Scientist: The starting design is an 80-residue minibinder against a bacterial response regulatory domain-containing protein.

The target is: MAKRVLVVDDDEGIREVIQLSLESKTDWTVWTAASGKEGISIAQSKPLDLILIDVVMPEEDGIAVYKKLQDRESTRTIPVLLLTGNTDVSDQKEFMALGVDGIITKPFKYEVLAQTIAQTVGW

The starting binder is: SLSPAELAAARKALKLSIIKATDDLIDALDAAGGDKKAINKAFDTYADTLKRLKKNAPPQLRHAVNSAQRDGRPLRKLRN

Backbone model:
């Protein structure tokens, strides 16, 4: 089923690799954003089924971006997955307590990333 | 220097190589289980692969490898 996904990551190389991986395996449309500000702007203007946010970013981390999305009626219903290298169980429990729809830990296999996303959000 | 078309092709090839290196790392980590020596070897192999990709990449594209190298370092510490 066609999905519309936004990837928020400050790193151009990572954004492009994720986009290539998802689009090569699916009929999904993938937008990318280099910052939280750009990500929020896209989320307000595009019909999205999911936002994938890297937790560690300069200027504004992914948790702060998520909270801003929750504060806006137009974006608070869009499912959000966090990308994180943090495997600490108590930290991940805090992330889930914020209301994110799931966490994908780094490193992850690009070959099955679309499947992992779909399983995590219940597609 | 490379033409725009040659640079675009090189960028795609580099992305595919980074994807493969990452997927190979995960396979090696799964095979290692909890064996810390095998885990360290898997990350060392990954780092060596990325270093070679960076060395062989056109200068304009080397930043893409830097990001993969940065993401791998914290993950090694968390796995140990």
């Amino acid at each position: 089923m066609a999905k519309r996904v936004l990837v928020v990551d400050d790193d151009e190389g990572i954004r492009e690799v994720i986009q290539l991986s998802l689009e090569s395996k699916t009929d999904w449309t993938v937008w990318t954003a280099a910052s939280g500000k750009e990500g929020i702007s896209i989320a307000q203007s595009k019909p999205l089924d999911l936002i994938l946010i890297d937790v560690v970013m300069p200027e504004e981390d992914g948790i702060a971006v998520y909270k801003k999305l929750q504060d806006r009626e137009s974006t608070r219903t869009i499912p959000v997955l966090l990308l994180t290298g943090n495997t600490d169980v108590s930290d991940q429990k805090e992330f889930m307590a914020l209301g994110v729809d799931g966490i994908i830990t780094k490193p992850f296999k690009y070959e099955v990333l679309a499947q992992t996303i779909a399983q995590t959000v219940g597609w | 220097s490379l033409s725009p078309a040659e640079l675009a092709a090189a960028r795609k090839a580099l992305k595919l190589s980074i994807i493969k290196a990452t997927d190979d790392l995960i396979d090696a980590l799964d095979a290692a289980g909890g064996d810390k020596k095998a885990i360290n070897k898997a990350f060392d192999t990954y780092a060596d692969t990325l270093k070679r990709l960076k060395k062989n990449a056109p200068p304009q594209l080397r930043h893409a490898v830097n990001s993969a190298q940065r993401d791998g370092r914290p993950l090694r510490k968390l796995r140990n």

How does it sit?

Colleague: Binder helix 1 lies across the target's helical Glu16, Val17 and Leu20 and its loop from Pro107 to Glu111. Helix 3 meets the target's Asp11, Glu12, Ile14 and Lys106. All structures and outcomes here come from computational prediction, not laboratory measurement.

Scientist: With the start as the running best, what about changing the binder's arginine 11 to valine? The arginine forms a salt bridge with target Glu16.

Colleague: That mutant scores below the start and has no reliable placement on the target. A short, branched hydrocarbon probably suits this acidic neighborhood poorly.

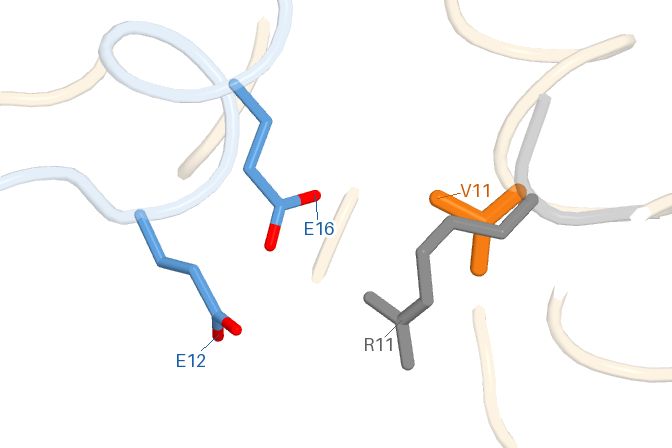
Arginine 11 to valine, overlaid on the earlier pose, with the old side chain gray, the new one orange, and target Glu12 and Glu16 blue. The close-ups each come from a single predicted structure, whose polar contacts are dashed; the description keeps to bonds found in a majority of the models.

Scientist: And arginine 11 to glutamine, replacing the same bridge?

Colleague: It scores about level, so arginine stays. Glutamine makes no lasting contact, and binder Ser67 stops packing against target Asp11. The bridge seems dispensable here if the replacement is flexible and polar.

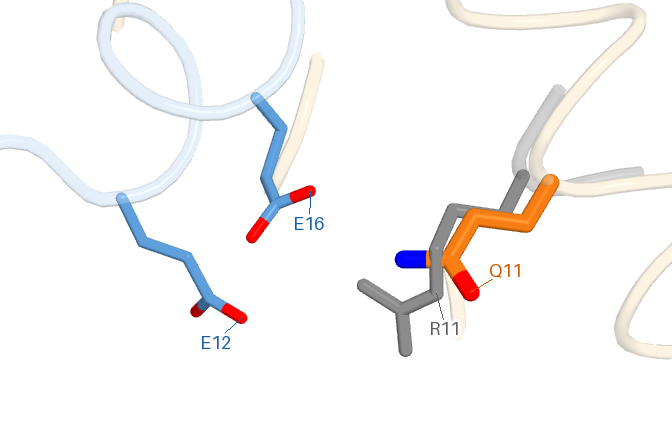
Arginine 11 to glutamine, with target Glu12 and Glu16.

Scientist: Take aspartate 23 to methionine with histidine 63 to arginine. The aspartate rests against target Lys109 and Tyr110 and hydrogen-bonds to the backbone of Tyr110 and Glu111; the histidine hydrogen-bonds to target Glu12.

Colleague: The pair is computed to be unfavorable, and the binding arrangement becomes uncertain. Methionine cannot reproduce those backbone bonds, which may matter, though either change could be responsible.

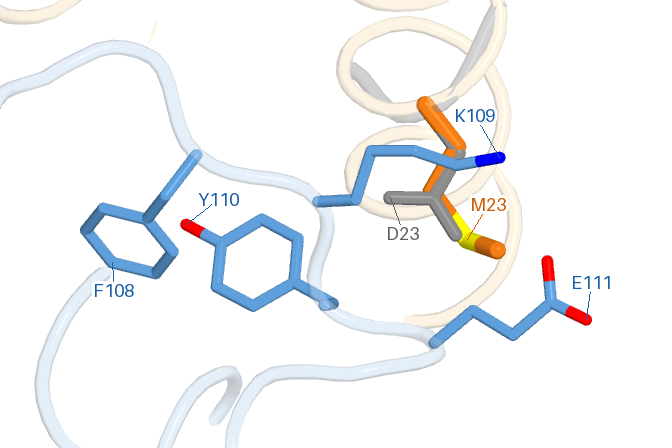
Aspartate 23 to methionine, overlaid on the earlier pose, with target Phe108 through Glu111.

Scientist: What of threonine 22 to leucine plus leucine 75 to serine? The threonine touches target Tyr110, while the leucine, in a binder loop, touches target Gly85, Lys106 and Pro107.

Colleague: This scores below the running best, with no dependable pose. Crowding at position 22 or lost nonpolar contact at 75 could each explain it.

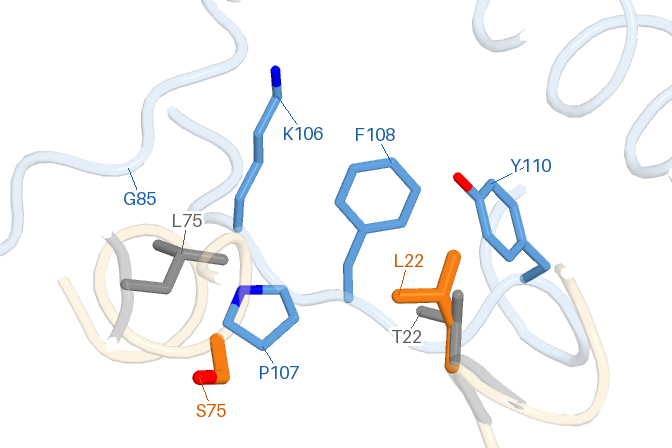
Threonine 22 to leucine and leucine 75 to serine, overlaid on the earlier pose, with target Gly85, Lys106, Pro107 and Tyr110.

Scientist: How about isoleucine 26 to valine? That helix 1 residue sits against target Pro107, Phe108 and Lys109.

Colleague: It scores far above the start and becomes the running best. Valine keeps those contacts, and binder Leu29 now reaches target Pro107. Trimming one carbon plausibly lets the helix settle closer to the loop while keeping a nonpolar surface against it.

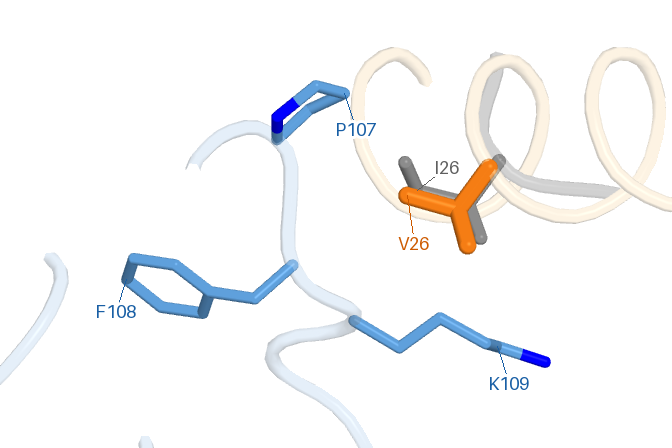
Isoleucine 26 to valine, with target Pro107, Phe108 and Lys109.

Scientist: Now aspartate 27 to tryptophan and leucine 75 to glutamate. The aspartate pairs with target Lys109, and the leucine lies against target Gly85, Lys106 and Pro107.

Colleague: Together they are computed to be strongly unfavorable, and no trustworthy pose emerges. One swaps a salt bridge for bulk and the other puts charge into a packing contact, so both are suspects.

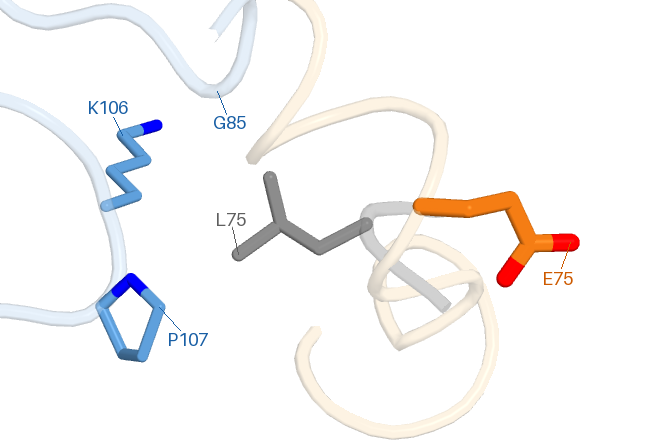
Leucine 75 to glutamate, overlaid on the earlier pose, with target Gly85, Lys106 and Pro107.

Scientist: What does valine 26 to serine do to the contact with target Pro107, Phe108 and Lys109?

Colleague: That mutant scores far below the running best and cannot be placed with confidence. Smallness alone is evidently not enough: serine is probably too short and polar to cover this patch.

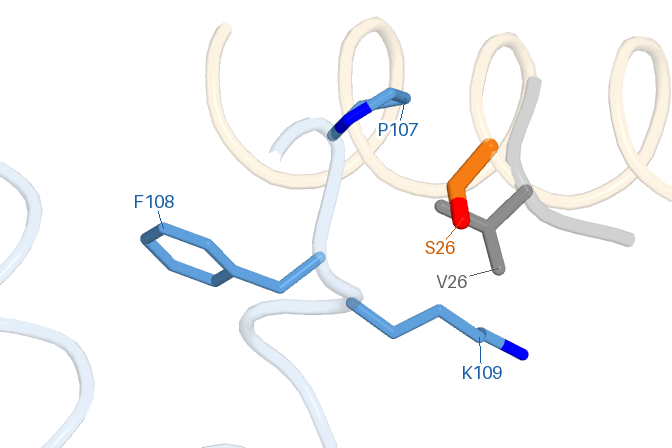
Valine 26 to serine, with target Pro107, Phe108 and Lys109.

Scientist: Consider aspartate 23 to arginine. The aspartate bonds to the target loop's backbone, but also sits near the like charge of target Glu111.

Colleague: The change is computed to be very unfavorable, leaving the pose unresolved. A carboxylate can accept hydrogen bonds from backbone amides, a role neither arginine nor methionine fills well. That likely outweighs any relief of repulsion.

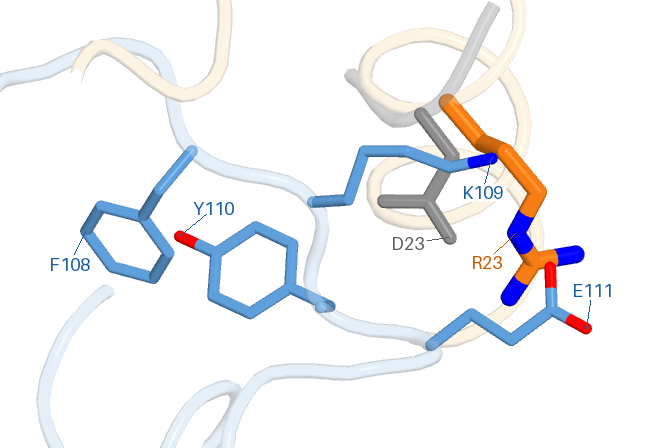
Aspartate 23 to arginine, overlaid on the earlier pose, with target Phe108 through Glu111.

Scientist: On helix 3, what about alanine 64 to leucine and alanine 68 to histidine? Neither alanine consistently touches the target.

Colleague: The mutant scores far above the running best, and both changes carry forward. Leu64 lies against target Glu12 and Gly13. His68 meets target Ile14, Val17 and Tyr110, hydrogen-bonding to the tyrosine, and binder Ile18 gains contact with Val17. The larger side chains probably fill vacant space, though this pairing cannot apportion the credit.

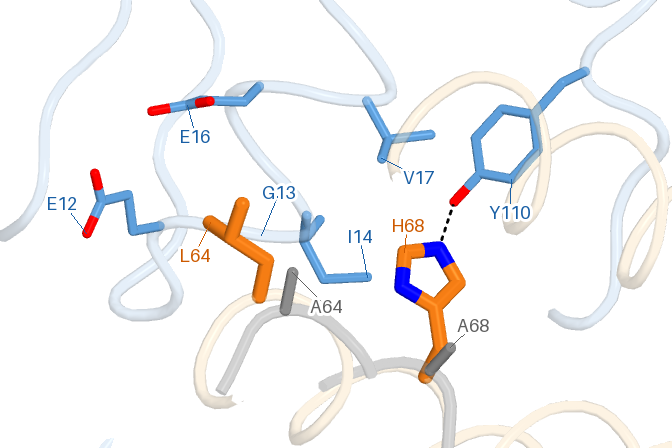
Alanine 64 to leucine and alanine 68 to histidine, with target Glu12, Gly13, Ile14, Val17 and Tyr110.

Scientist: And leucine 16 to alanine with aspartate 27 to glutamate? The leucine covers target Leu20; the aspartate bridges to target Lys109.

Colleague: They score far below the running best, without a credible docked arrangement. Alanine may leave hydrophobic surface uncovered, or the longer glutamate may misplace its charge.

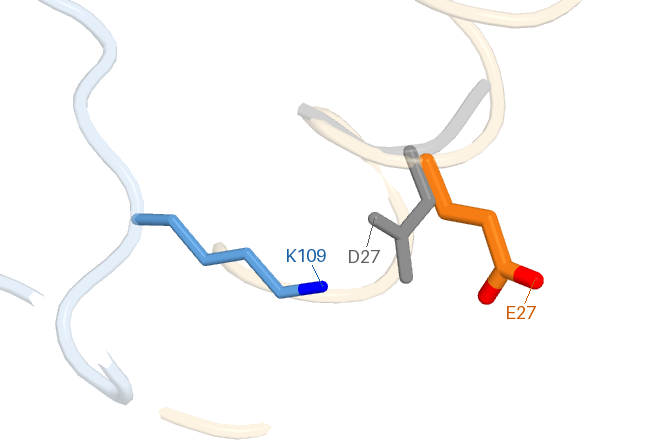
Aspartate 27 to glutamate, overlaid on the earlier pose, with target Lys109.

Scientist: Suppose it is leucine 16 to lysine, again facing target Leu20, plus asparagine 66 to aspartate, where the asparagine only grazes target Asp11.

Colleague: That is computed to be strongly unfavorable. Lys16 hardly reaches Leu20, and Asp66 has no stable contact. Both mutants replacing Leu16 fare badly, suggesting its packing matters, but neither isolates it. Extra negative charge near target Asp11 could also hurt.

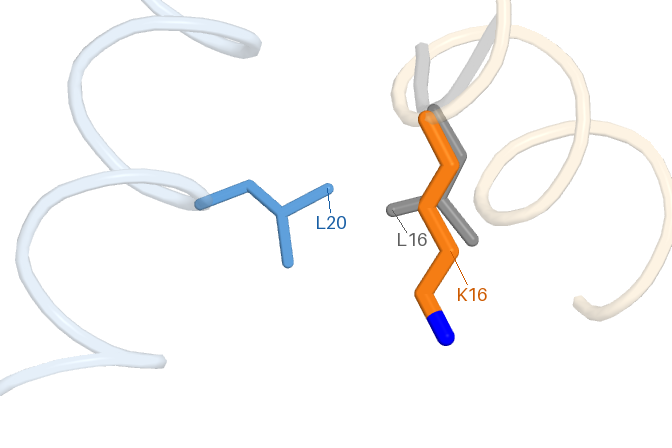
Leucine 16 to lysine, with target Leu20.

Scientist: What about histidine 68 to proline with lysine 77 to alanine? The histidine contacts target Ile14, Val17 and Tyr110, while the loop lysine has no regular partner.

Colleague: The mutant scores about even with the running best and is not kept. Neither new residue holds a target contact, and the binder shifts: its Ser67 leaves target Asp11 and Ile14, and its Asp71 loses a salt bridge to target Lys106. The contacts don't explain the level result, especially as proline usually disrupts helices.

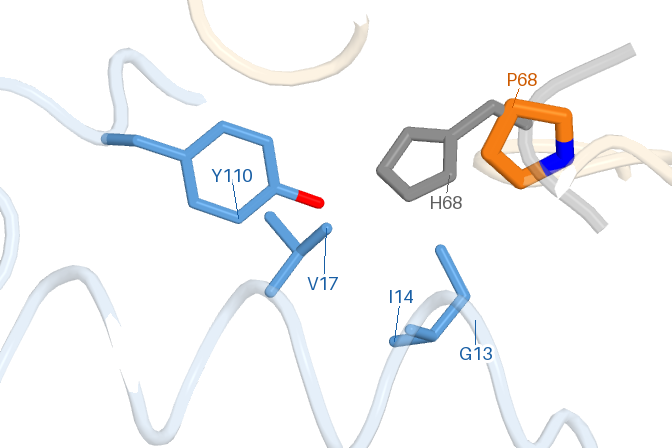
Histidine 68 to proline, with target Gly13, Ile14, Val17 and Tyr110.

Scientist: And leucine 64 to valine, where the leucine spans target Glu12 and Gly13?

Colleague: Valine scores below leucine. It touches only Gly13, and binder Ile18 loses target Val17. Leucine's reach therefore appears useful in its own right.

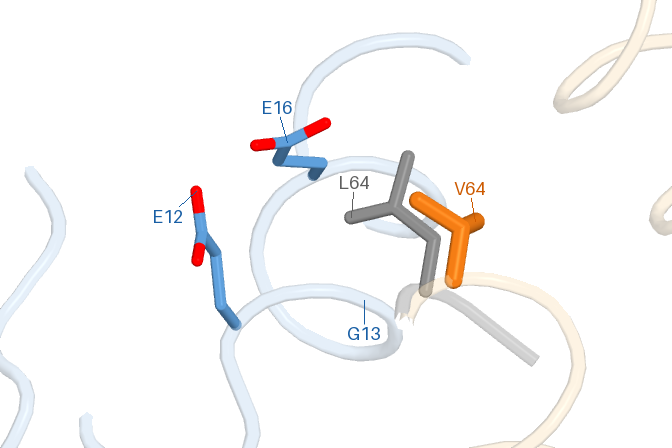
Leucine 64 to valine, with target Glu12, Gly13 and Glu16.

Scientist: How does arginine 11 to tyrosine fare? In the running best, the arginine bridges to both Glu12 and Glu16 of the target.

Colleague: It scores far below, and its placement is unreliable. Taken with valine and glutamine, this suggests that the acidic patch accommodates flexible polar side chains better than branched or aromatic ones.

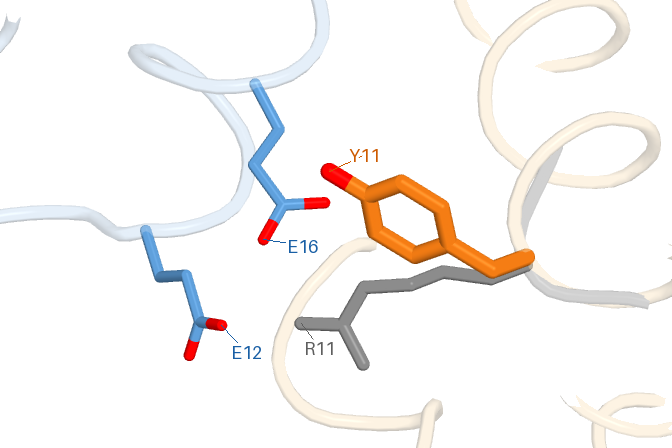
Arginine 11 to tyrosine, overlaid on the earlier pose, with target Glu12 and Glu16.

Scientist: What of serine 67 to glycine? The serine, on helix 3, presses against target Asp11 and Ile14.

Colleague: The change is computed to be favorable and joins the running best. Gly67 hydrogen-bonds to target Asp11 through its own backbone. Glycine usually costs helix stability, but removing the side chain may allow a closer approach here.

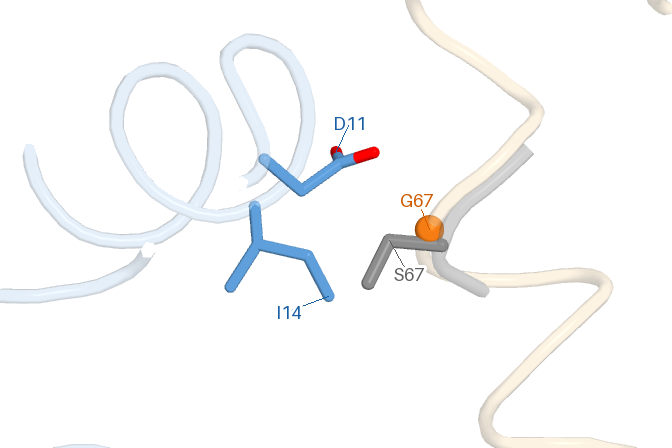
Serine 67 to glycine, with target Asp11 and Ile14.

Scientist: And lysine 12 to glutamate on the binder's helix 1? The lysine just brushes target Leu20.

Colleague: It is computed to be roughly neutral, so lysine remains. Glutamate's contact with Leu20 is equally marginal, so this position probably lies too near the rim for its charge to count.

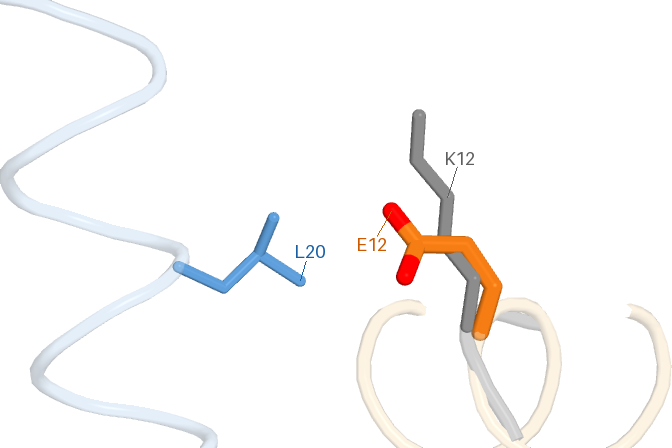
Lysine 12 to glutamate, with target Leu20.

Scientist: How about isoleucine 18 to glutamate, where the isoleucine leans on target Val17?

Colleague: This mutant scores far below the running best. Glutamate still touches Val17, but the binder moves. Its His68 trades target Ile14 and Val17 for Pro107 and Phe108, and its Asn66 replaces Gly67 in bonding to target Asp11. A charge against hydrophobic surface is the likely trouble.

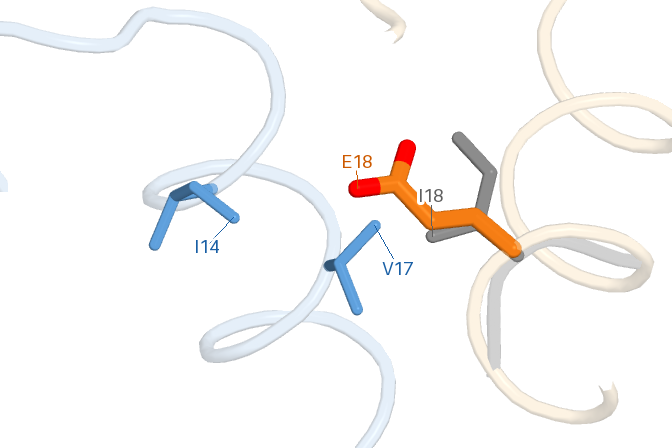
Isoleucine 18 to glutamate, with target Ile14 and Val17.

Scientist: What happens with lysine 77 to arginine, at a loop position with no persistent target contact?

Colleague: The two score about the same, and lysine stays. Arginine finds no partner either, as seems reasonable for a like-charged swap away from the interface.

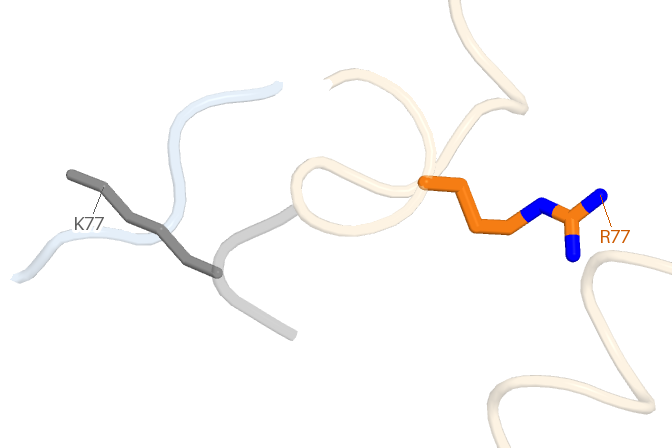
Lysine 77 to arginine, with the old binder overlaid on the new pose and no target residue near enough to draw.

Scientist: And leucine 75 to histidine? In the running best, that leucine no longer has a steady hold on the target.

Colleague: It scores level, so the change is not carried forward. Histidine also makes no lasting contact, suggesting this loop position contributes little in the present pose.

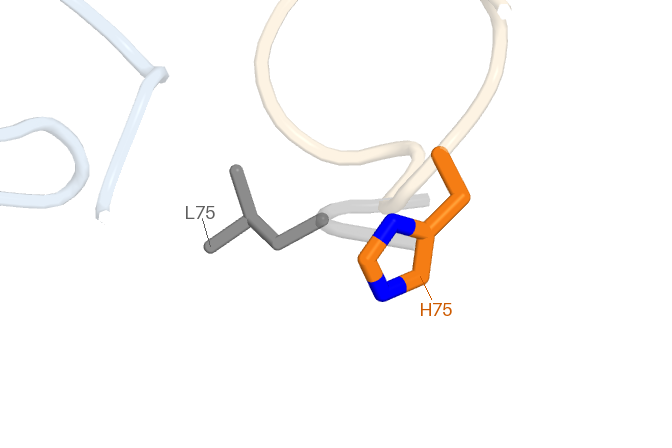
Leucine 75 to histidine, with the old binder overlaid on the new pose and no target residue near enough to draw.

Scientist: Which design comes out best overall?

Colleague: The one combining isoleucine 26 to valine, alanine 64 to leucine, serine 67 to glycine and alanine 68 to histidine. It scores far above the start, and its interface is predicted with confidence.

Its sequence is: SLSPAELAAARKALKLSIIKATDDLVDALDAAGGDKKAINKAFDTYADTLKRLKKNAPPQLRHLVNGHQRDGRPLRKLRN

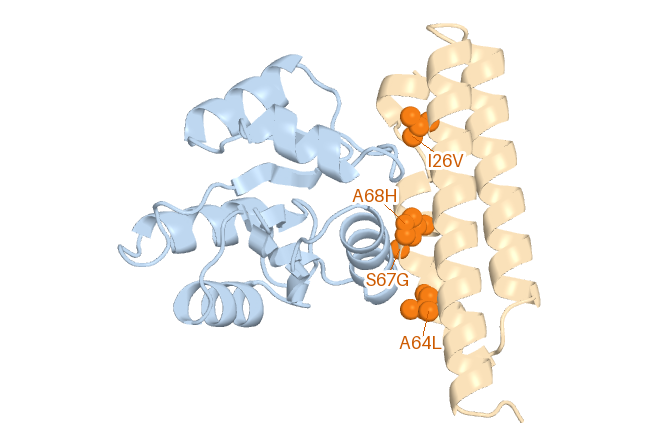
The whole final complex, with the target pale blue, the binder pale orange, and side chains that differ from the start as orange spheres.

Scientist: So what does this target want from a binder?

Colleague: The predictions favor a largely nonpolar face on helix 1, with Leu16, Ile18, Ile19 and Thr22 covering the target's Val17, Leu20 and Tyr110. Against the target loop around Pro107, position 26 prefers valine to either isoleucine or serine, with binder Leu25 and Leu29 alongside. Aspartate suits position 23, where it bonds to that loop's backbone.

Charge pairs surround this face. Binder Arg11 and Lys15 meet the target's helical glutamates, Asp27 meets target Lys109, Arg70 meets target Asp10 and Asp54, and Asp71 meets target Lys106, although most of these are not tested alone.

On helix 3, the predictions favor leucine's reach at 64 and glycine at 67. Histidine fits at 68, but its separate value is uncertain, since a mutant with proline there scores level. Binder positions 12 and 77 appear tolerant, as does 75 once it is out of contact. What the predictions discourage is valine or tyrosine at 11, a negative charge at 18, a positive charge at 23, a small polar residue at 26 and a shorter side chain at 64.